# Side chains at the interface of a minibinder and a lipoprotein component

The starting design was a helical minibinder of 67 residues, set against an ABC-type transport auxiliary lipoprotein component domain-containing protein from Rhodobacterales. All structures and binding effects described here were computed, not measured.

Target sequence: MTRFRKSLVSLAAIAVLAGCGATSGRYLIDTPAPTQQVRVPLSTIEVRDVTLPDYVSSAEIMVQSEDGALRPVANAIWADNPVRGFTLMLARNLDTGSNAAAMTEPWPLTEPPHARVEVRVEQMVAQIDGTFRLTGQFAIGSPDLVVRERISRFDITQPISGTGAGAIADATGRALQTLSMQILRRMGG

Starting design: SNEERQAALAERKEQLNILLARTARKIDKVESSGDTGPEAMAYLAELKEIYATIERVLAEVEEAMAQ

The two are predicted to dock like this:
């Protein structure tokens, strides 16, 4: 007396699909709009294209390894050119976090901006201690001297909550939000 | 060339529309808050002035694109 074995499904179609699934995830530098507003003594801000370290410019998302090397996160890239993505989000944050209208270059209004912001990032790295570090300088210029021109340094650390490229992207966005608030407060005082 | 000019105008128009939408959102937030204190009213006046400036420049860009 032989038991009839059920024939299980042939998965040949699944094997074909598995071969097609190895594409990089694309991550935005994005944050919620700031919950805090800063009143600044000006109405218009131009944000110049930011300067980023060379190791960020290739769209690869870099993490520091225990041996001290920077290595790209596997199968993950920034969704935009990182210079452009950082610059756009900075301008959005300065706009939504203040009374001022802020936009990236080229400046779209007829009159010069009251302030021109230049950011030069020196470090932008996911560190082995589980934090994201953003350091550098920003300059606040004023073509018509509406506000006092300034150069300030920044050194911002944000925890990386979780693992992988998404957690790094989230920490990057929070660091950028913090930088945006520092810039706005420097304009105010 | 005319193609390059039209592309530059279109990009400028897109940037102005983004700025206009953000400024409109700020105005709506103040107006829907019900706050009529002097700080809120001064802020609202500043936002409306910026909004009007953006509208004027947008109209000029659109006129230039029509040529």
């Amino acid at each position: 007396m032989t038991r009839f074995r059920k024939s299980l499904v042939s998965l040949a179609a699944i094997a074909v699909l598995a071969g097609c699934g190895a594409t990089s995830g694309r991550y935005l530098i994005d944050t919620p709009a700031p919950t805090q507003q800063v009143r600044v003594p000006l109405s218009t801000i131009e944000v110049r294209d930011v300067t980023l370290p060379d190791y960020v410019s290739s769209a690869e998302i870099m993490v520091q390894s225990e041996d001290g090397a920077l290595r790209p996160v596997a199968n993950a890239i920034w969704a935009d050119n990182p210079v452009r993505g950082f610059t756009l989000m900075l301008a959005r944050n300065l706009d939504t976090g203040s009374n001022a209208a802020a936009m990236t270059e080229p400046w779209p209004l007829t009159e010069p901006p009251h302030a021109r912001v230049e950011v030069r990032v020196e470090q932008m790295v996911a560190q082995i201690d589980g934090t994201f570090r953003l350091t550098g300088q920003f300059a606040i210029g004023s073509p018509d001297l509406v506000v006092r021109e300034r150069i300030s340094r920044f050194d911002i650390t944000q925890p990386i909550s979780g693992t992988g490229a998404g957690a790094i992207a989230d920490a990057t966005g929070r660091a950028l939000q913090t930088l945006s608030m520092q810039i706005l407060r420097r304009m105010g005082g | 060339s005319n193609e390059e000019r039209q592309a530059a105008l279109a990009e400028r128009k897109e940037q102005l529309n983004i700025l206009l939408a953000r400024t409109a959102r700020k105005i709506d937030k103040v107006e829907s808050s019900g706050d009529t204190g002097p700080e809120a009213m001064a802020y609202l006046a500043e936002l409306k002035e910026i909004y009007a400036t953006i509208e004027r420049v947008l109209a000029e860009v659109e006129e230039a694109m029509a040529q």

The binder's first helix lay across the target from Pro108, past Met103, to Asp95. Its second helix met target residues Gln37, Arg39, Ser43, Asn99 and Leu109. Each trial made one edit to the best design so far and was compared with that design.

## The contact faces of the two helices

Under the I54V edit, interaction with the target was predicted to be essentially unaffected. Ile54, on the binder's second helix, only grazed target Leu109, and the smaller valine did the same. The extra carbon apparently mattered little, and Ile54 stayed.

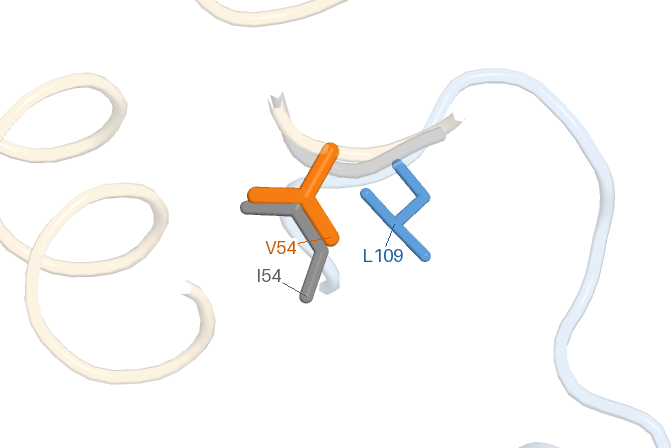
I54V beside target Leu109, with the old side chain in gray, the new one in orange and the target's residues in blue. Each close-up shows one of several predicted models, with close polar atoms joined by dashes; some don't hold up in repeat predictions, and the text doesn't count them.

Variant Y43Q was predicted to roughly preserve affinity. On the second helix, Tyr43 hydrogen-bonded to target Gln37 and rested against Asn99. Glutamine gave up the packing but kept the hydrogen bond, suggesting that a neutral polar group could stand in for the ring. With no clear gain, Tyr43 was retained.

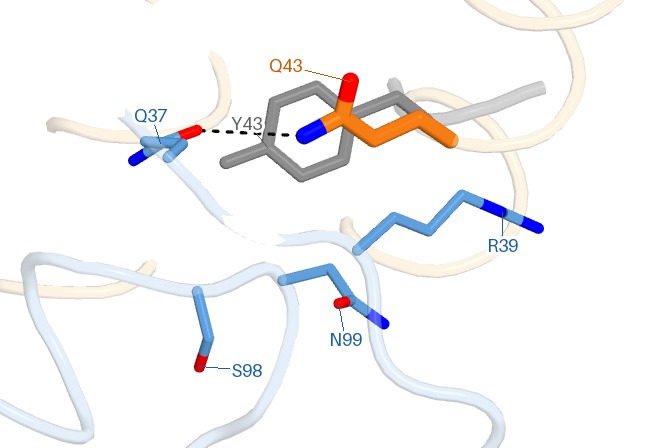
Y43Q with target Gln37, Arg39, Ser98 and Asn99.

Applied to the first helix, I18F was predicted to be highly detrimental to binding. Ile18 had lain against Met103 on a target strand, whereas the variant could not be placed reliably on the target. The rigid aromatic ring may have been too bulky for that spot, and the edit was dropped.

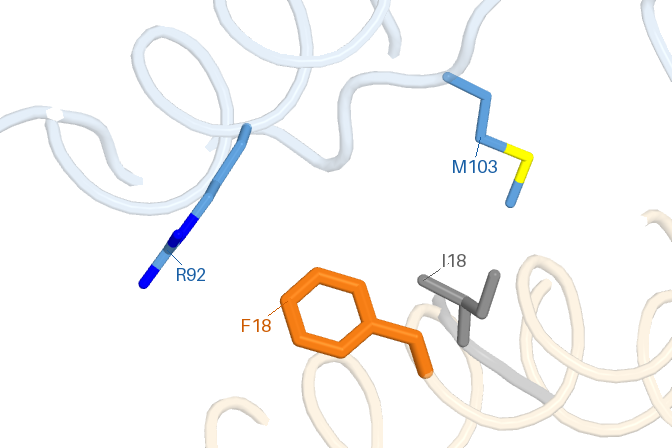
I18F with target Arg92 and Met103.

With E46L, the modelled interaction was strongly disfavoured. Glu46, on the second helix, had formed a salt bridge with target Arg39. Leucine offers neither a charge nor a hydrogen-bonding side chain, which may explain why no dependable bound arrangement emerged. Glu46 was kept.

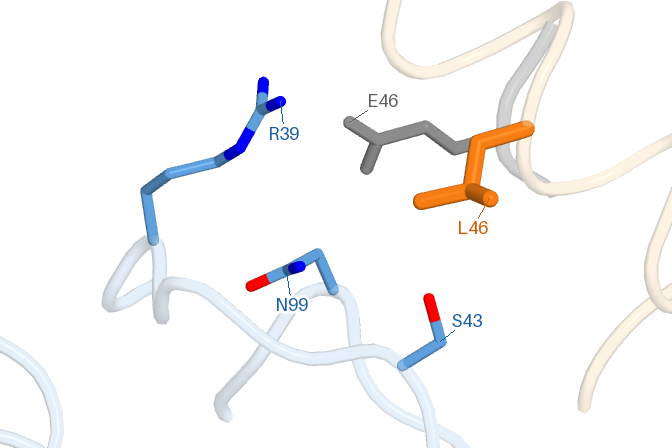
E46L laid onto the earlier design's pose, with target Arg39, Ser43 and Asn99.

Variant E46T was also computed to lower affinity sharply, and its placement was again uncertain. Threonine is polar but short and uncharged, so polarity alone seemed a poor substitute for glutamate's pairing with target Arg39. The starting design remained the best so far.

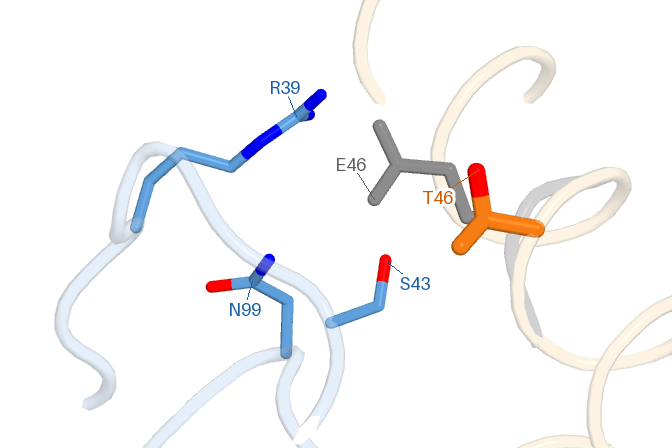
E46T laid onto the earlier design's pose, with target Arg39, Ser43 and Asn99.

## Around the target's Ala101 strand

On the second helix, I50Q was predicted to benefit binding. Isoleucine had packed against target Ser43, while glutamine made light contact with Ser43, Asn99, Ala100 and Ala101. An amide plausibly suited the polar groups there, although such faint contacts did not fully explain the gain. The edit was carried forward.

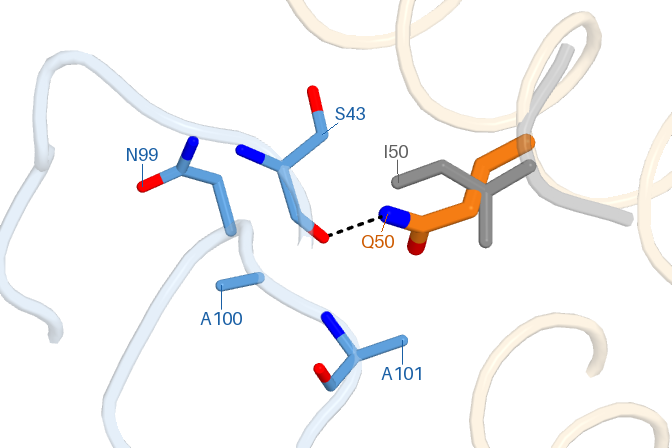
I50Q with target Ser43, Asn99, Ala100 and Ala101.

Under L19M, interaction with the target was predicted to be favoured. Leu19, on the first helix, had touched target Ala101 and Met103; methionine kept Met103 and exchanged Ala101 for Leu109. Its longer, unbranched chain probably fitted more easily between these hydrophobic side chains. Met19 joined Gln50 in the best design so far.

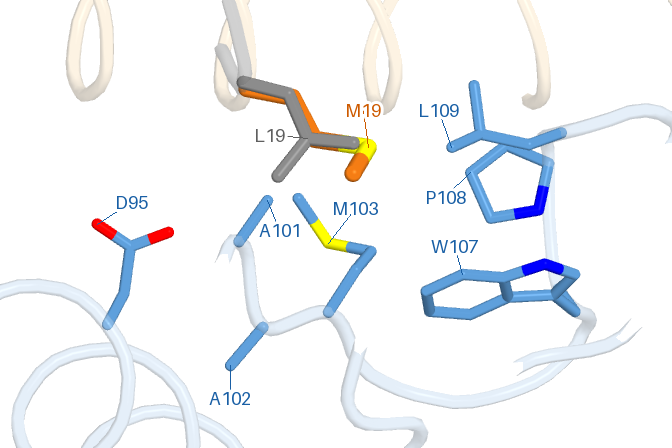
L19M with nearby target residues, including Ala101, Met103, Pro108 and Leu109.

## The polar surface near target Asp95 and Asn99

Variant K26M was predicted to be strongly affinity-lowering. From the first helix, Lys26 had packed against target Asp95, formed a salt bridge with it, and hydrogen-bonded to the backbone of Asp95, Ser98 and Ala100. The variant had no trustworthy pose. Methionine has a similar shape but lacks the ammonium group, which likely anchored this part of the helix. Lys26 stayed.

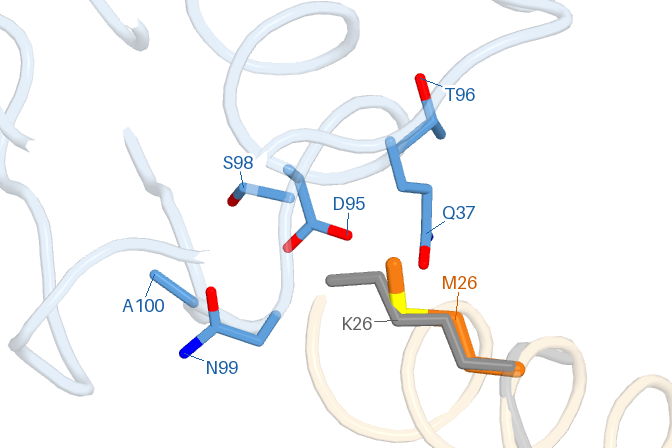
K26M laid onto the earlier design's pose, with target residues including Asp95, Ser98 and Ala100.

Applied to this binder, E46D was predicted to be detrimental to binding. Glu46 by then made a hydrogen bond to target Asn99 as well as its salt bridge with Arg39, but aspartate held no lasting contact. Because aspartate carries the same charge on a chain one carbon shorter, the loss pointed to a need for reach. The edit was set aside.

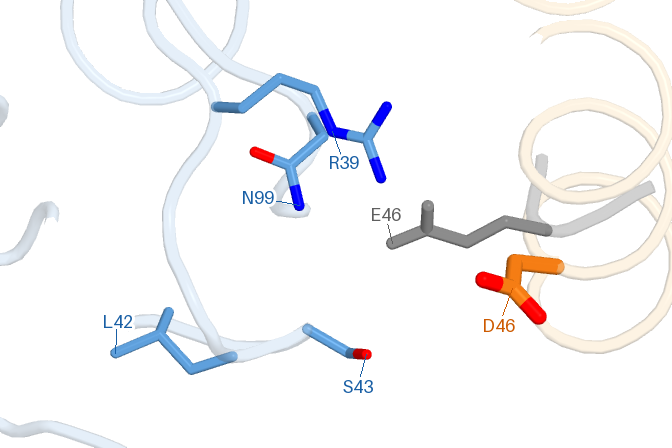
E46D with target Arg39, Leu42, Ser43 and Asn99.

With Q50R, the computed interaction was favoured. In the best design so far, Gln50 hydrogen-bonded to the backbone of target Ser43 and leaned on Ala101. Arginine kept that packing and bonded to the backbone of Asn99 instead. Elsewhere, binder Glu11 gained contact with target Pro106, binder Arg22 bonded to the backbone of target Ala102, and binder Glu46 bonded to target Ser43. The long hydrogen-bond donor may have helped both helices settle, and Arg50 was carried forward.

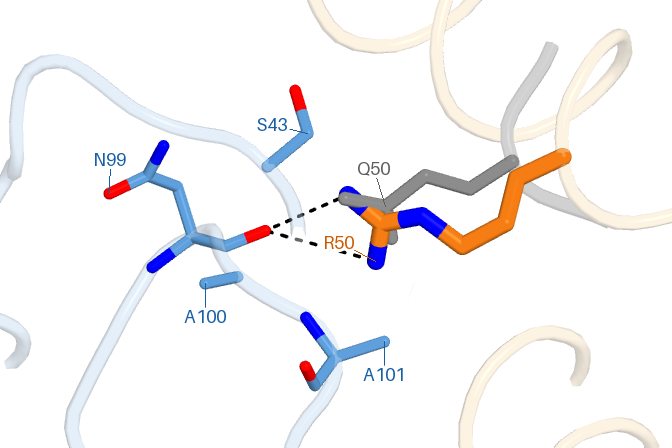
Q50R with target Ser43, Asn99, Ala100 and Ala101.

Variant R50V was predicted to lower affinity. Valine lost the backbone bond to target Asn99 and only brushed Ser43 and Ala101. The binder also lost Glu11's contact with target Pro106, Gln15's hydrogen bond to target Thr104, and Arg22's bond to target Ala102. Like the original isoleucine, valine is branched and nonpolar, so this site appeared to prefer longer polar chains. Arg50 was retained.

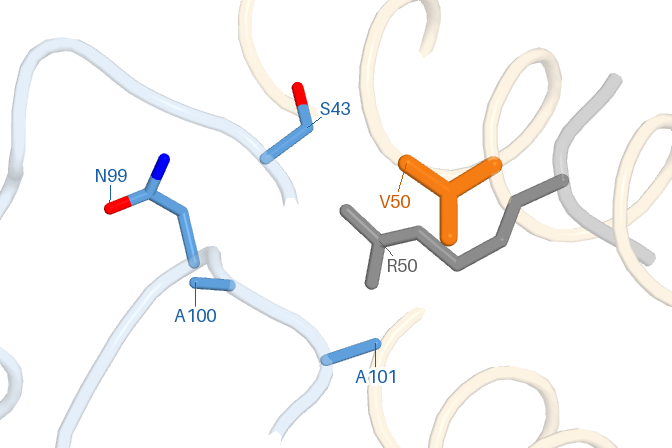
R50V with target Ser43, Asn99, Ala100 and Ala101.

The Y43R edit was expected to be severely detrimental to binding. Tyr43 at this stage lay against target Asn99 and hydrogen-bonded to its backbone, whereas arginine found no steady partner. The binder shifted, losing the links from its Gln15, Met19 and Arg22 to target Thr104, Pro108 and Asp95, respectively. Since glutamine had been tolerated in the starting design, the added charge was a likelier cause than the missing ring. Tyr43 stayed.

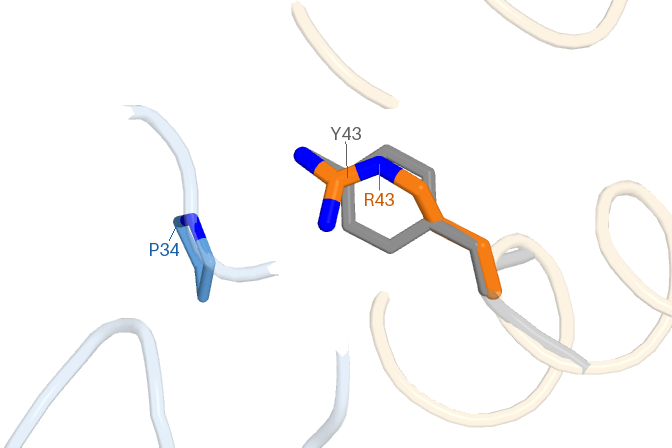
Y43R with target Pro34, the old binder laid onto the new pose.

## The target's Pro108 loop and the binder's periphery

Under M19F, the modelled interaction was strongly disfavoured. Binder Met19 had nestled against target Met103, Pro108 and Leu109. Phenylalanine touched these and also Ala101, Ala102 and Trp107, so the contacts alone did not explain the result. A rigid ring may have crowded a space that accepted leucine and better suited flexible methionine. Met19 was kept.

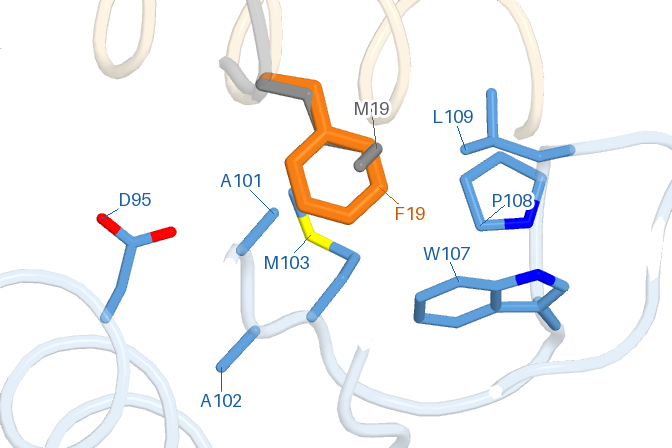
M19F with target residues including Ala101, Met103, Trp107, Pro108 and Leu109.

Variant R12V was computed to be affinity-lowering. Arg12, on the first helix, both rested on target Pro108 and hydrogen-bonded to its backbone. Valine preserved only the packing, which suggested that the hydrogen bond contributed in its own right. The edit was not kept.

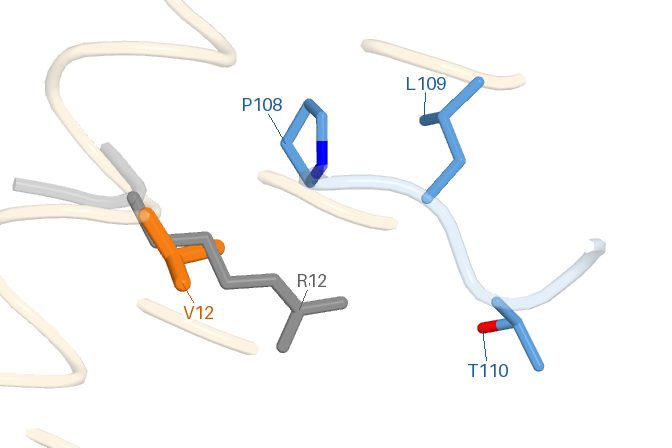
R12V with target Pro108, Leu109 and Thr110.

Applied to the second helix, I54K was predicted to harm binding greatly. Ile54 had made only glancing contact with target Leu109, yet the lysine variant had no reliable placement. Given that valine was tolerated, the position probably needed to be nonpolar, whether for the interface or for the binder's own packing. Ile54 remained.

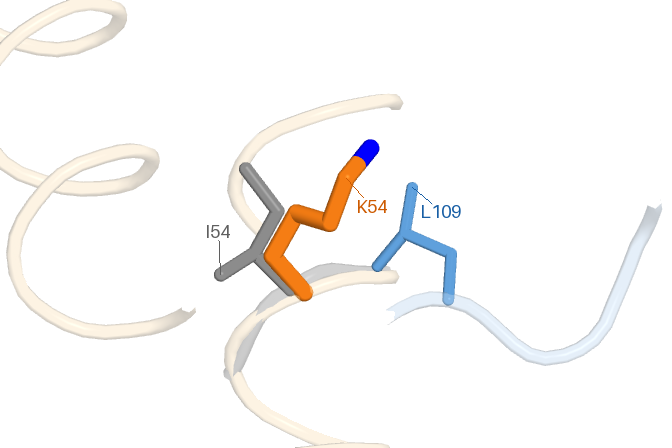
I54K laid onto the earlier design's pose, with target Leu109.

With G37S, predicted binding was about the same. Neither glycine nor serine at this binder loop position made a persistent contact with the target, consistent with the neutral outcome. Gly37 was left in place.

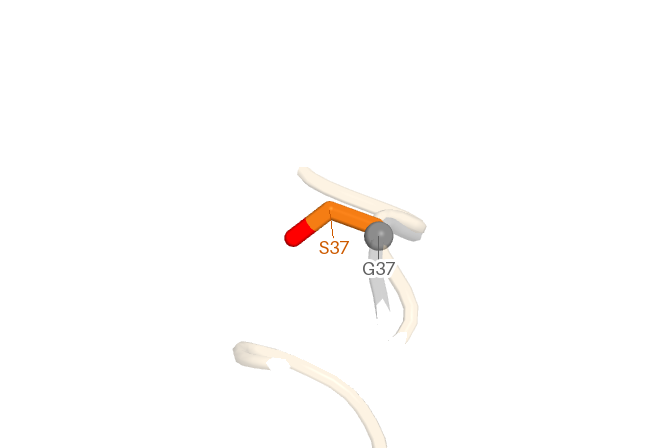
G37S, with no target residue close enough to be drawn.

## The interface as a whole

The best design overall carried L19M and I50R, the latter reached by way of glutamine. Its predicted binding was far better than that of the starting design, and its interface was modelled with confidence.

Final design: SNEERQAALAERKEQLNIMLARTARKIDKVESSGDTGPEAMAYLAELKERYATIERVLAEVEEAMAQ

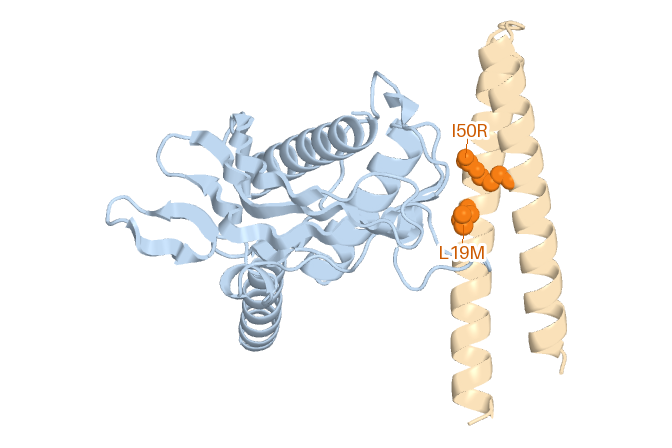
The whole final complex, with the target in pale blue, the binder in pale orange and the side chains that differ from the start as orange spheres.

On the binder's first helix, the predictions favoured a hydrophobic centre flanked by polar anchors. Ile18 and flexible Met19 covered target Met103, with Met19 extending to Pro108 and Leu109. On one side, Arg12 donated a hydrogen bond to the target's backbone; on the other, Lys26 paired with target Asp95 and nearby backbone groups. Binder Glu11, Gln15, Leu16 and Arg22, along with Val57 on the second helix, also made contacts but were never varied.

On the second helix, the predictions favoured a neutral hydrogen-bonding residue at 43, glutamate at 46, a long donor such as arginine at 50, and an aliphatic residue at 54. Glu46 ended with a hydrogen bond to target Ser43 in place of its earlier salt bridge, so its value may have lain in reaching several polar partners. The predictions argued against phenylalanine at 18 or 19, positive charge at 43 or 54, shorter or nonpolar side chains at 46, and nonpolar replacements at 12, 26 or 50.